Minibinder variants against a Lachnoclostridium GntR regulator

The target is a GntR family transcriptional regulator from Lachnoclostridium.

Target sequence: MGFRSDMPIYLQISMQLKEKILNGEYNNDDKLPSVRELSVIYEVTALTIQRALAQLELEGVIYSKKGVGSFVKPGCHLHLEQQMVIEKTKEYVNNMKNLGLRDNDIFELIKGVIKNE

Starting binder sequence: VPRLMSPAEAASDEGYARYKRLMERAAQGDFDEEADKDNPELLEIASASDAYLEYLDGNYEANF

A model of the two together, with the target as the first chain:
Amino acid sequence: MGFRSDMPIYLQISMQLKEKILNGEYNNDDKLPSVRELSVIYEVTALTIQRALAQLELEGVIYSKKGVGSFVKPGCHLHLEQQMVIEKTKEYVNNMKNLGLRDNDIFELIKGVIKNE
Amino acid sequence: VPRLMSPAEAASDEGYARYKRLMERAAQGDFDEEADKDNPELLEIASASDAYLEYLDGNYEANF
């Protein structure tokens, strides 16, 4: 459970599945849990899971076989890595703005961190 | 009037293709499942979702 209220639940599920693929929990051509299994795991309707899987298929992360299920699409990892970097960057910027930093404050903070590396 | 999908339709290749298109629209759409439950398009989507799941249940529960 533990979903954010500022993003549709099906998008949050799709993001979590992408993270599992990136961290190696699911590998190329592995079968994902079924729609019903995922609906139990995430405590959501089957339609919500089907929307999340449809989103992943549109993004080229998974493919499906009629009557069988969904599978990790080979070759998705580089795209997912790039996408995750963007998403993490957006999350960081949003968190800093919530702490009261303005754009220039964020830029200067990042420069300082990079300089000390 | 929404065109509802039967499990028999979902079993066919044509029905599966329609199911896939409906799920793509659900992923791309800005539907609020709670606020839009009388929406004919959401009813078609929900019907296709249920029909395909019922087909899967029968497929696994048939002696294969």

All binding outcomes here are computed from structures that are themselves predicted, and nothing is measured.

1. The first variant mutates the binder from E to T at position 24, and predicted affinity is about unchanged. On the binder's second helix, both the glutamate and the threonine rest against target L58. This contact appears to need neither a negative charge nor a long side chain. The starting design remains the current lead.

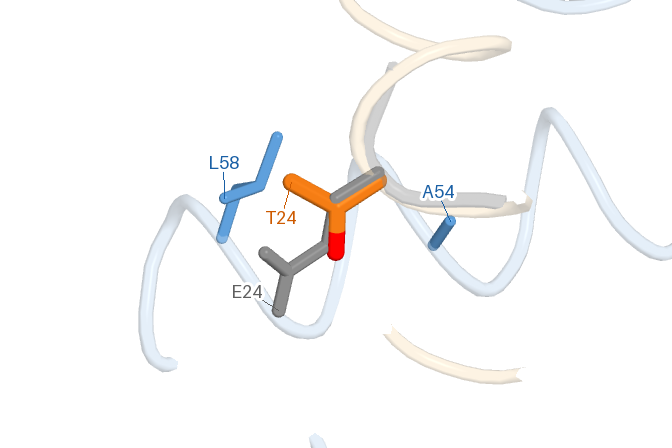
E to T at binder position 24, with the old side chain in gray, the new one in orange, and target A54 and L58 in blue. Here and below, any dashes link polar atoms that lie close in one sampled model; the text follows the consensus of the predictions, so the two can differ.

2. E to M at position 24 with Y to W at position 52 gives a large predicted loss. Binder M24 keeps the contact with target L58 and also reaches target E57. On the third helix, binder Y52 hydrogen-bonds to the backbone of target G67, whereas tryptophan gives up that bond and lies against target K66. The salt bridge from binder E33 to target R51 also disappears. Losing the tyrosine hydroxyl is a plausible cause, but the mutations are not separated, and neither is kept.

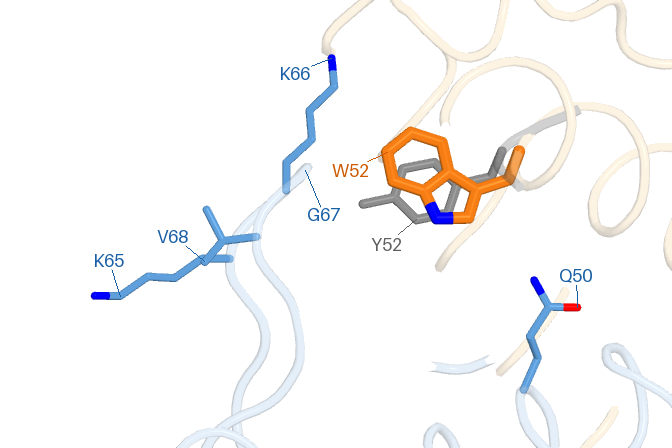
Y to W at binder position 52, shown with target Q50 and K65 through V68.

3. With K to Q at position 20 and D to W at position 57, predicted affinity falls sharply. Binder K20, on the second helix, forms a salt bridge with target E57 and a hydrogen bond with target S64; glutamine only grazes that glutamate. On the third helix, tryptophan replaces the salt bridge from binder D57 to target R36 with a packing contact. Binder Y16 also loses its bond to target S64. Removing charge pairs probably costs more than new hydrogen bonds elsewhere repay, and the current lead stands.

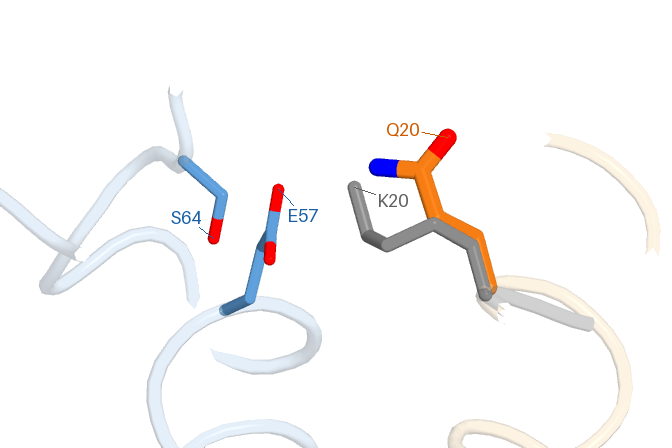
K to Q at binder position 20, beside target E57 and S64.

4. S to G at position 49 is predicted to be beneficial. The serine, on the binder's third helix, hydrogen-bonds to target Q50, and glycine bonds to the same partner through its backbone. In the binder's loop, F31 gains a backbone hydrogen bond to target R51, and E33 gains bonds to target T45 and T48, although binder Y19 and M23 lose some packing. Glycine usually destabilizes a helix, but here the missing side chain may let the binder settle more favorably. This variant becomes the current lead.

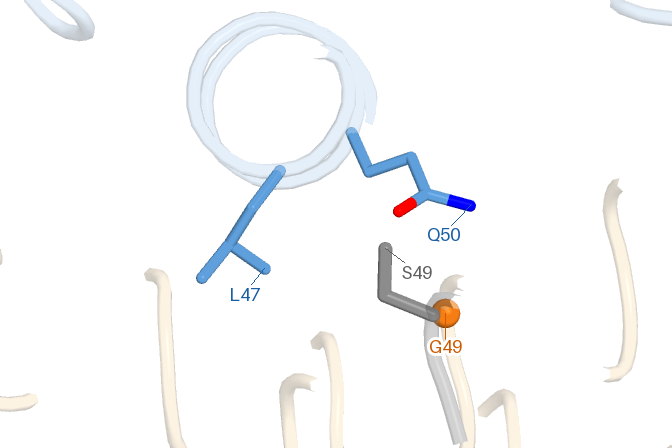
S to G at binder position 49, with target L47 and Q50.

5. Combining K to M at position 20 with Y to K at position 55 brings a large predicted loss. In the current lead, binder K20 bonds to target E57 and S64, and binder Y55 lies against target K66 and G67. The variant cannot be placed reliably on the target, so its contacts are unknown. Methionine cannot form the salt bridge, and the new lysine might repel target K66. Both mutations are dropped.

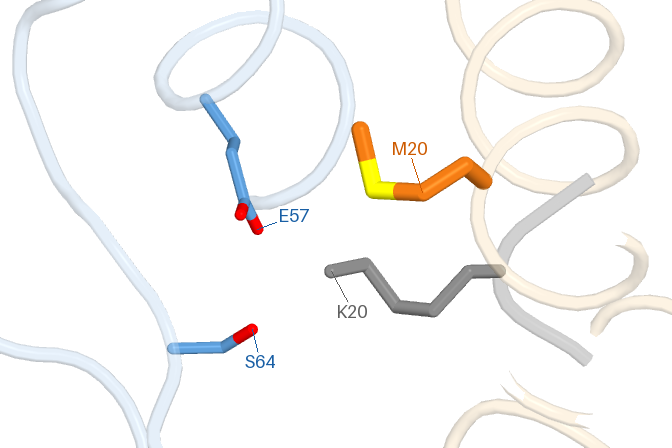
K to M at binder position 20, with target E57 and S64.

6. A to S at position 46 and D to E at position 57 are together predicted to be neutral. Binder position 46 only brushes target L47 with either side chain. The new glutamate preserves both the packing and the salt bridge with target R36, which suggests that the flexible arginine accepts an acid of either length. Binder L53 loses its contact with target Q50 at no evident cost. The current lead is unchanged.

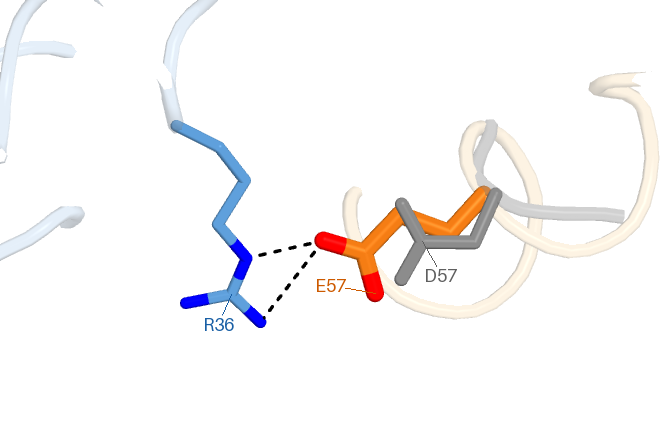
D to E at binder position 57, next to target R36.

7. The next variant carries S to T at position 12 and A to F at position 26, and predicted affinity rises. Binder F26, on the second helix, retains alanine's packing and backbone hydrogen bond with target R51 and extends to target L47. Binder G29 gains a backbone bond to that arginine, while binder E33 loses its salt bridge to it. In a binder loop, T12 gives up serine's backbone bond to target K66. Covering the hydrophobic leucine with a ring is a likely source of the gain, though neither mutation is tested alone. Both enter the current lead.

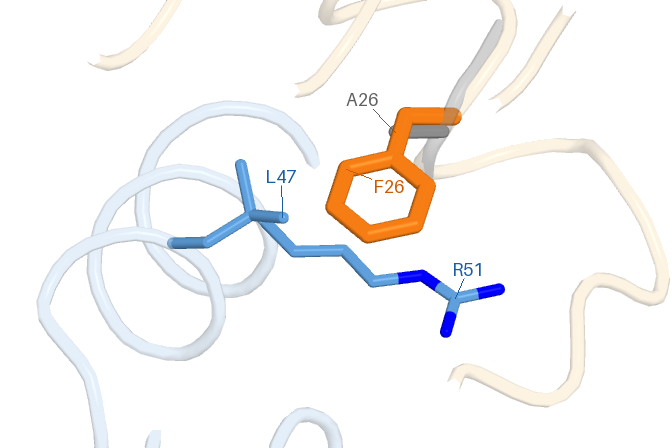
A to F at binder position 26, with target L47 and R51.

8. I to M at position 45 leaves predicted affinity about level. From the binder's third helix, either side chain makes only glancing contact with target L47. Binder M23 regains its packing against that leucine, but with no clear benefit, and the mutation is not carried forward.

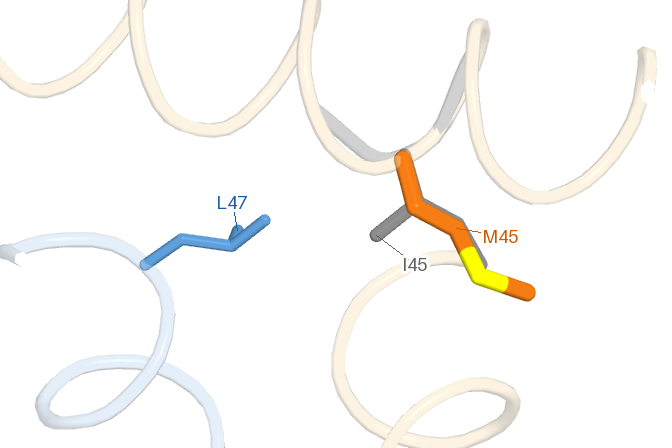
I to M at binder position 45, near target L47.

9. Y to D at position 16 with F to Y at position 26 is predicted to be deleterious. Binder D16, on the second helix, still touches target K66 but lacks tyrosine's hydrogen bond to target S64. Binder Y26 makes the same contacts as phenylalanine. Other losses include the salt bridge from binder K20 to target E57 and the bond from binder Y52 to target G67. The contacts point toward position 16, although a cost from the added hydroxyl at position 26 cannot be excluded. The current lead stays.

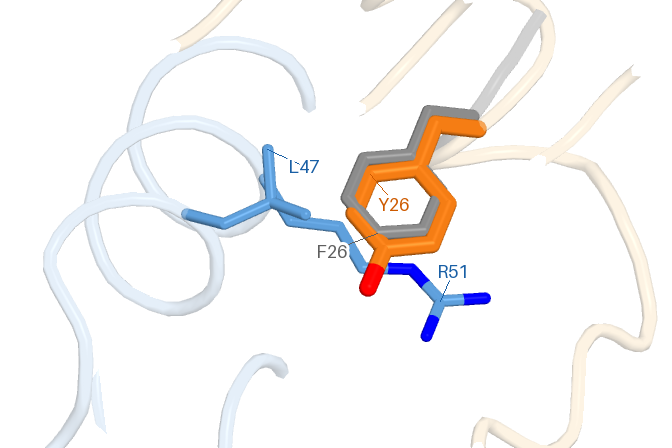
F to Y at binder position 26, alongside target L47 and R51.

10. After A to M at position 27 and F to I at position 31, predicted affinity falls steeply. Binder A27 sits against target A54 and Q55, and methionine additionally reaches target L58. Binder I31 keeps the loop's backbone bond to target R51. However, binder Y16 and K20 both lose their bonds to target S64, and binder E24 leaves target L58. The larger residue at position 27 may lever the second helix out of place, but the pair leaves this unproven. Neither mutation is retained.

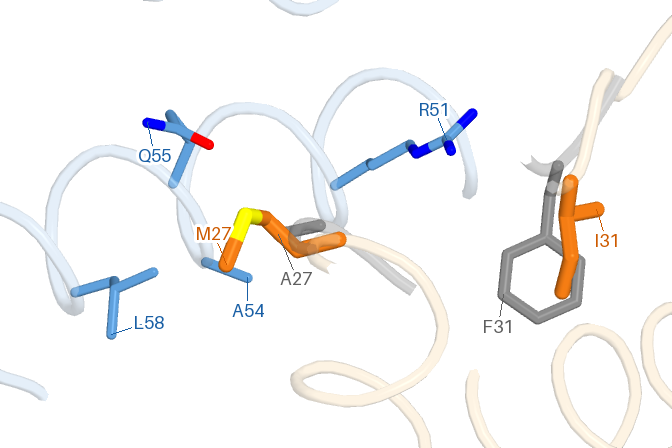
A to M at binder position 27 and F to I at position 31, with target R51, A54, Q55 and L58.

11. Pairing I to Y at position 45 with Y to H at position 55 produces a large predicted loss. In the current lead, binder I45 skims target L47 and binder Y55 rests on target G67. No dependable arrangement of the complex emerges for the variant. Tyrosine could be too bulky at position 45, or histidine could cover the target loop less well. The variant is set aside.

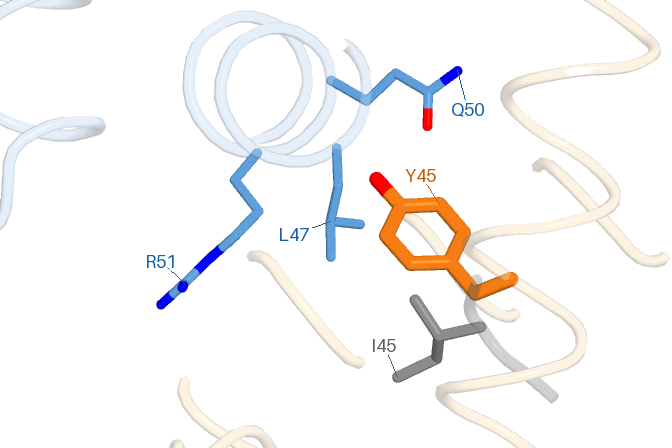
I to Y at binder position 45, with target L47, Q50 and R51.

12. N to G at position 59 is predicted to be neutral. Binder N59, late in the third helix, hydrogen-bonds to the backbone of target G67, while glycine has no lasting contact. The bond seems dispensable, perhaps because water can satisfy the same groups about as well. The current lead keeps its asparagine.

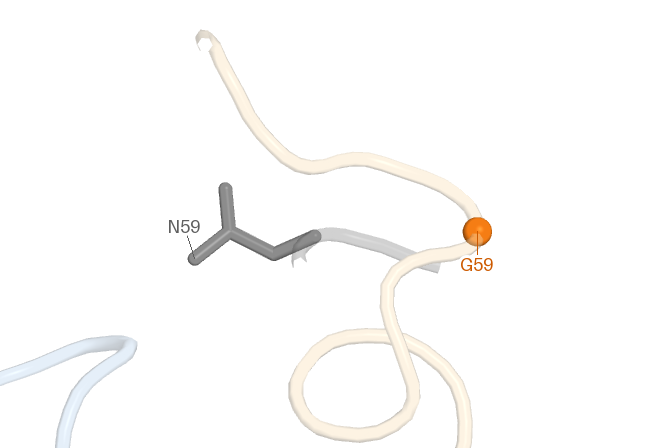
N to G at binder position 59, with the old binder laid onto the new pose and no target residue close enough to draw.

13. For A to V at position 10 with I to Y at position 45, the result is a large predicted loss. Binder A10, on the first helix, lightly touches target K66, as binder I45 does target L47. The variant's placement is too uncertain to read new contacts from. Both variants with tyrosine at position 45 fare this way, whereas methionine is tolerated, so the rigid ring is suspect, though it always comes with another mutation. The current lead holds.

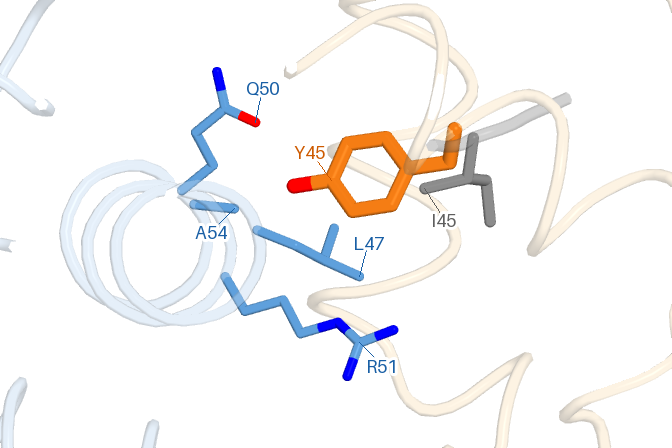
I to Y at binder position 45, shown with target L47, Q50, R51 and A54.

14. L to F at position 42 together with L to Q at position 43 yields a predicted gain. Neither leucine, early in the binder's third helix, has a persistent target contact. Binder F42 now reaches target L47, joining binder F26 there, while binder Q43 stays off the interface. Binder E33 loses its bond to target T48, and binder L56 its contact with target V68. Fuller burial of target L47 may explain the gain, although the polar glutamine could help indirectly. This variant becomes the current lead.

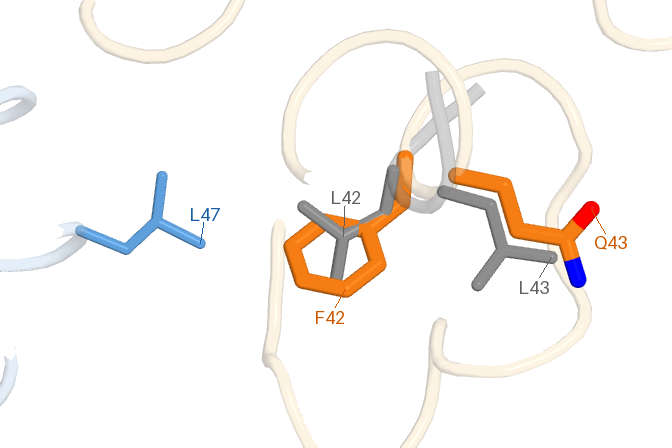
L to F at binder position 42 and L to Q at position 43, with target L47.

15. G to H at position 49 is predicted to be strongly deleterious. Glycine offers only a backbone hydrogen bond to target Q50, while histidine bonds to that residue and presses against target A46, L47 and Q50. These added contacts do not explain the loss on their own. Since glycine also outperforms serine, the simplest inference is that the helix fits best here with no side chain in the way. Glycine is kept.

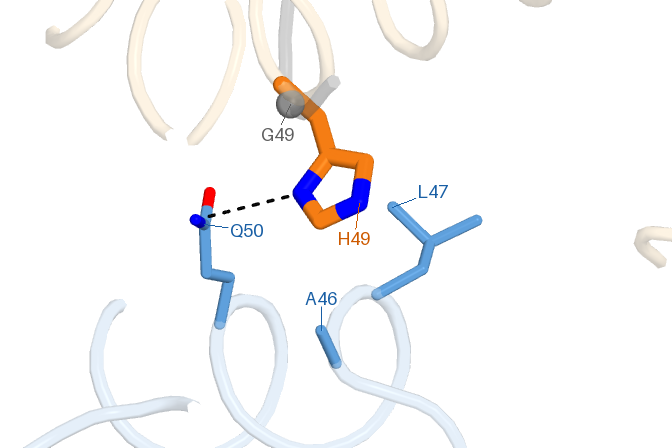
G to H at binder position 49, with target A46, L47 and Q50.

16. On changing Y to K at position 16, predicted affinity falls a long way. Binder Y16 hydrogen-bonds to target S64 and lies along target K66; with lysine, the modelled complex is unreliable. The mutation removes the ring and hydroxyl and may put like charges side by side. Together with the earlier aspartate variant, this suggests that neither charge substitutes for tyrosine, which stays in the current lead.

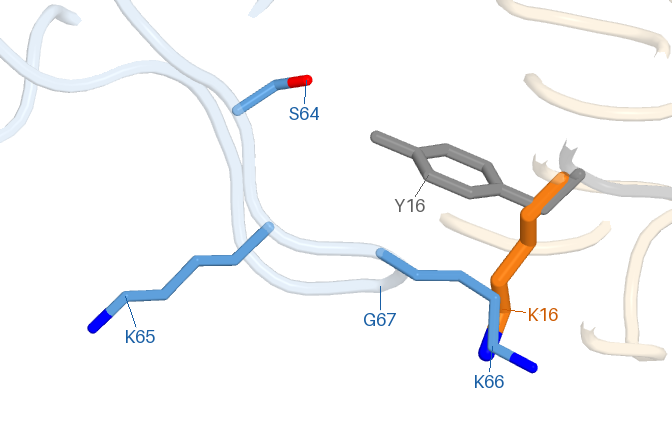
Y to K at binder position 16, with the variant laid onto the earlier design's pose beside target S64 through G67.

17. D to Q at position 13 makes little difference to predicted affinity. Binder D13, at the start of the second helix, forms a salt bridge with target K66, which glutamine scarcely reaches. Meanwhile, binder E33, Y52 and L56 pick up contacts with target T48, K66 and V68, respectively. Either these compensate or the salt bridge contributes little. The mutation is not adopted.

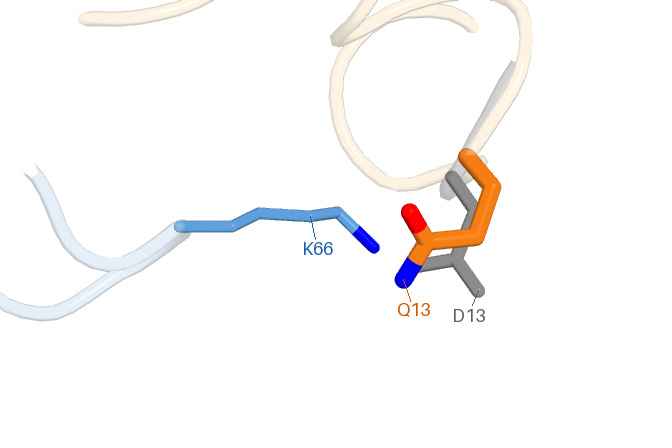
D to Q at binder position 13, near target K66.

18. A to G at position 11 brings neither a clear predicted gain nor a loss. This residue on the binder's first helix hydrogen-bonds to target K66 through its backbone, and glycine does the same, so the methyl group appears unnecessary. The current lead is retained.

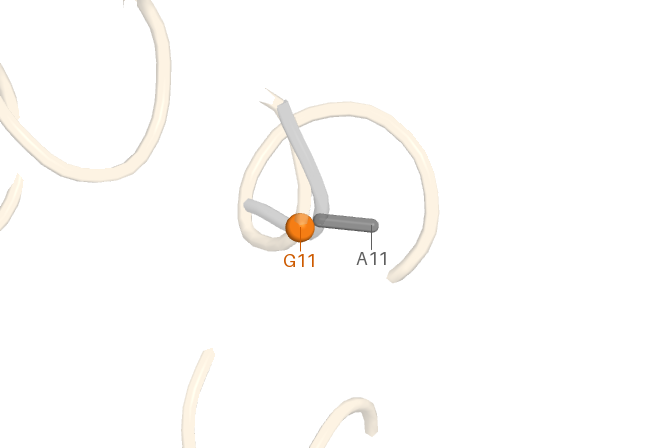
A to G at binder position 11, with no target residue near enough to be shown.

19. E to Q at position 24 is predicted to be neutral. Glutamine lies against target L58 as glutamate does, and binder E33 recovers its hydrogen bond to target T48. As with threonine, removing the charge seems immaterial beside this nonpolar partner. The mutation is not kept.

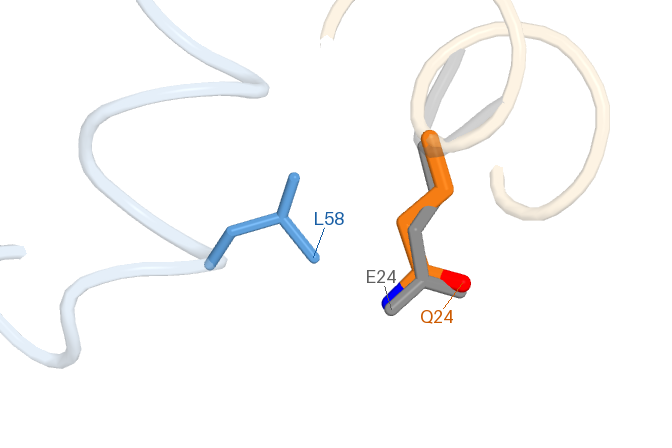
E to Q at binder position 24, beside target L58.

The best design overall is variant 14, with a large predicted gain over the start and a confidently modelled interface. It carries S to T at position 12, A to F at position 26, L to F at position 42, L to Q at position 43 and S to G at position 49.

Final binder sequence: VPRLMSPAEAATDEGYARYKRLMERFAQGDFDEEADKDNPEFQEIASAGDAYLEYLDGNYEANF

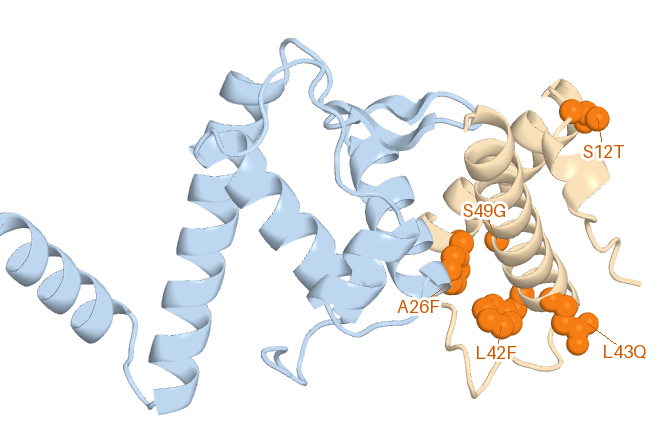
The whole final complex, with the target in pale blue, the binder in pale orange, and side chains that differ from the start as orange spheres.

The predictions favor a binder that covers target L47 with aromatic side chains and stays small at nearby points of close approach. Phenylalanines at binder positions 26 and 42 supply the cover, though each arrives with a second mutation. Glycine is preferred at binder position 49, facing target Q50, and alanine appears suited to position 27, against target A54 and Q55. The backbones of binder residues 26, 29 and 31 hold target R51.

Around this patch, the predictions favor keeping specific polar partners. The clearest is tyrosine at binder position 16, for target S64 and K66. Paired mutations also support binder K20 for target E57 and S64, binder Y52 and Y55 for target G67, and either acid at binder position 57 for target R36. Binder positions 11, 13, 46 and 59 tolerate the substitutions tried, and position 24 accepts threonine or glutamine.

The predictions argue most directly against histidine at binder position 49 and lysine at position 16. Less directly, they disfavor tyrosine at position 45, methionine at position 27, tryptophan at position 52 and loss of charge at positions 20 and 57. Extra contacts alone do not ensure a predicted gain: added bulk seems to help only where the target leaves room for it.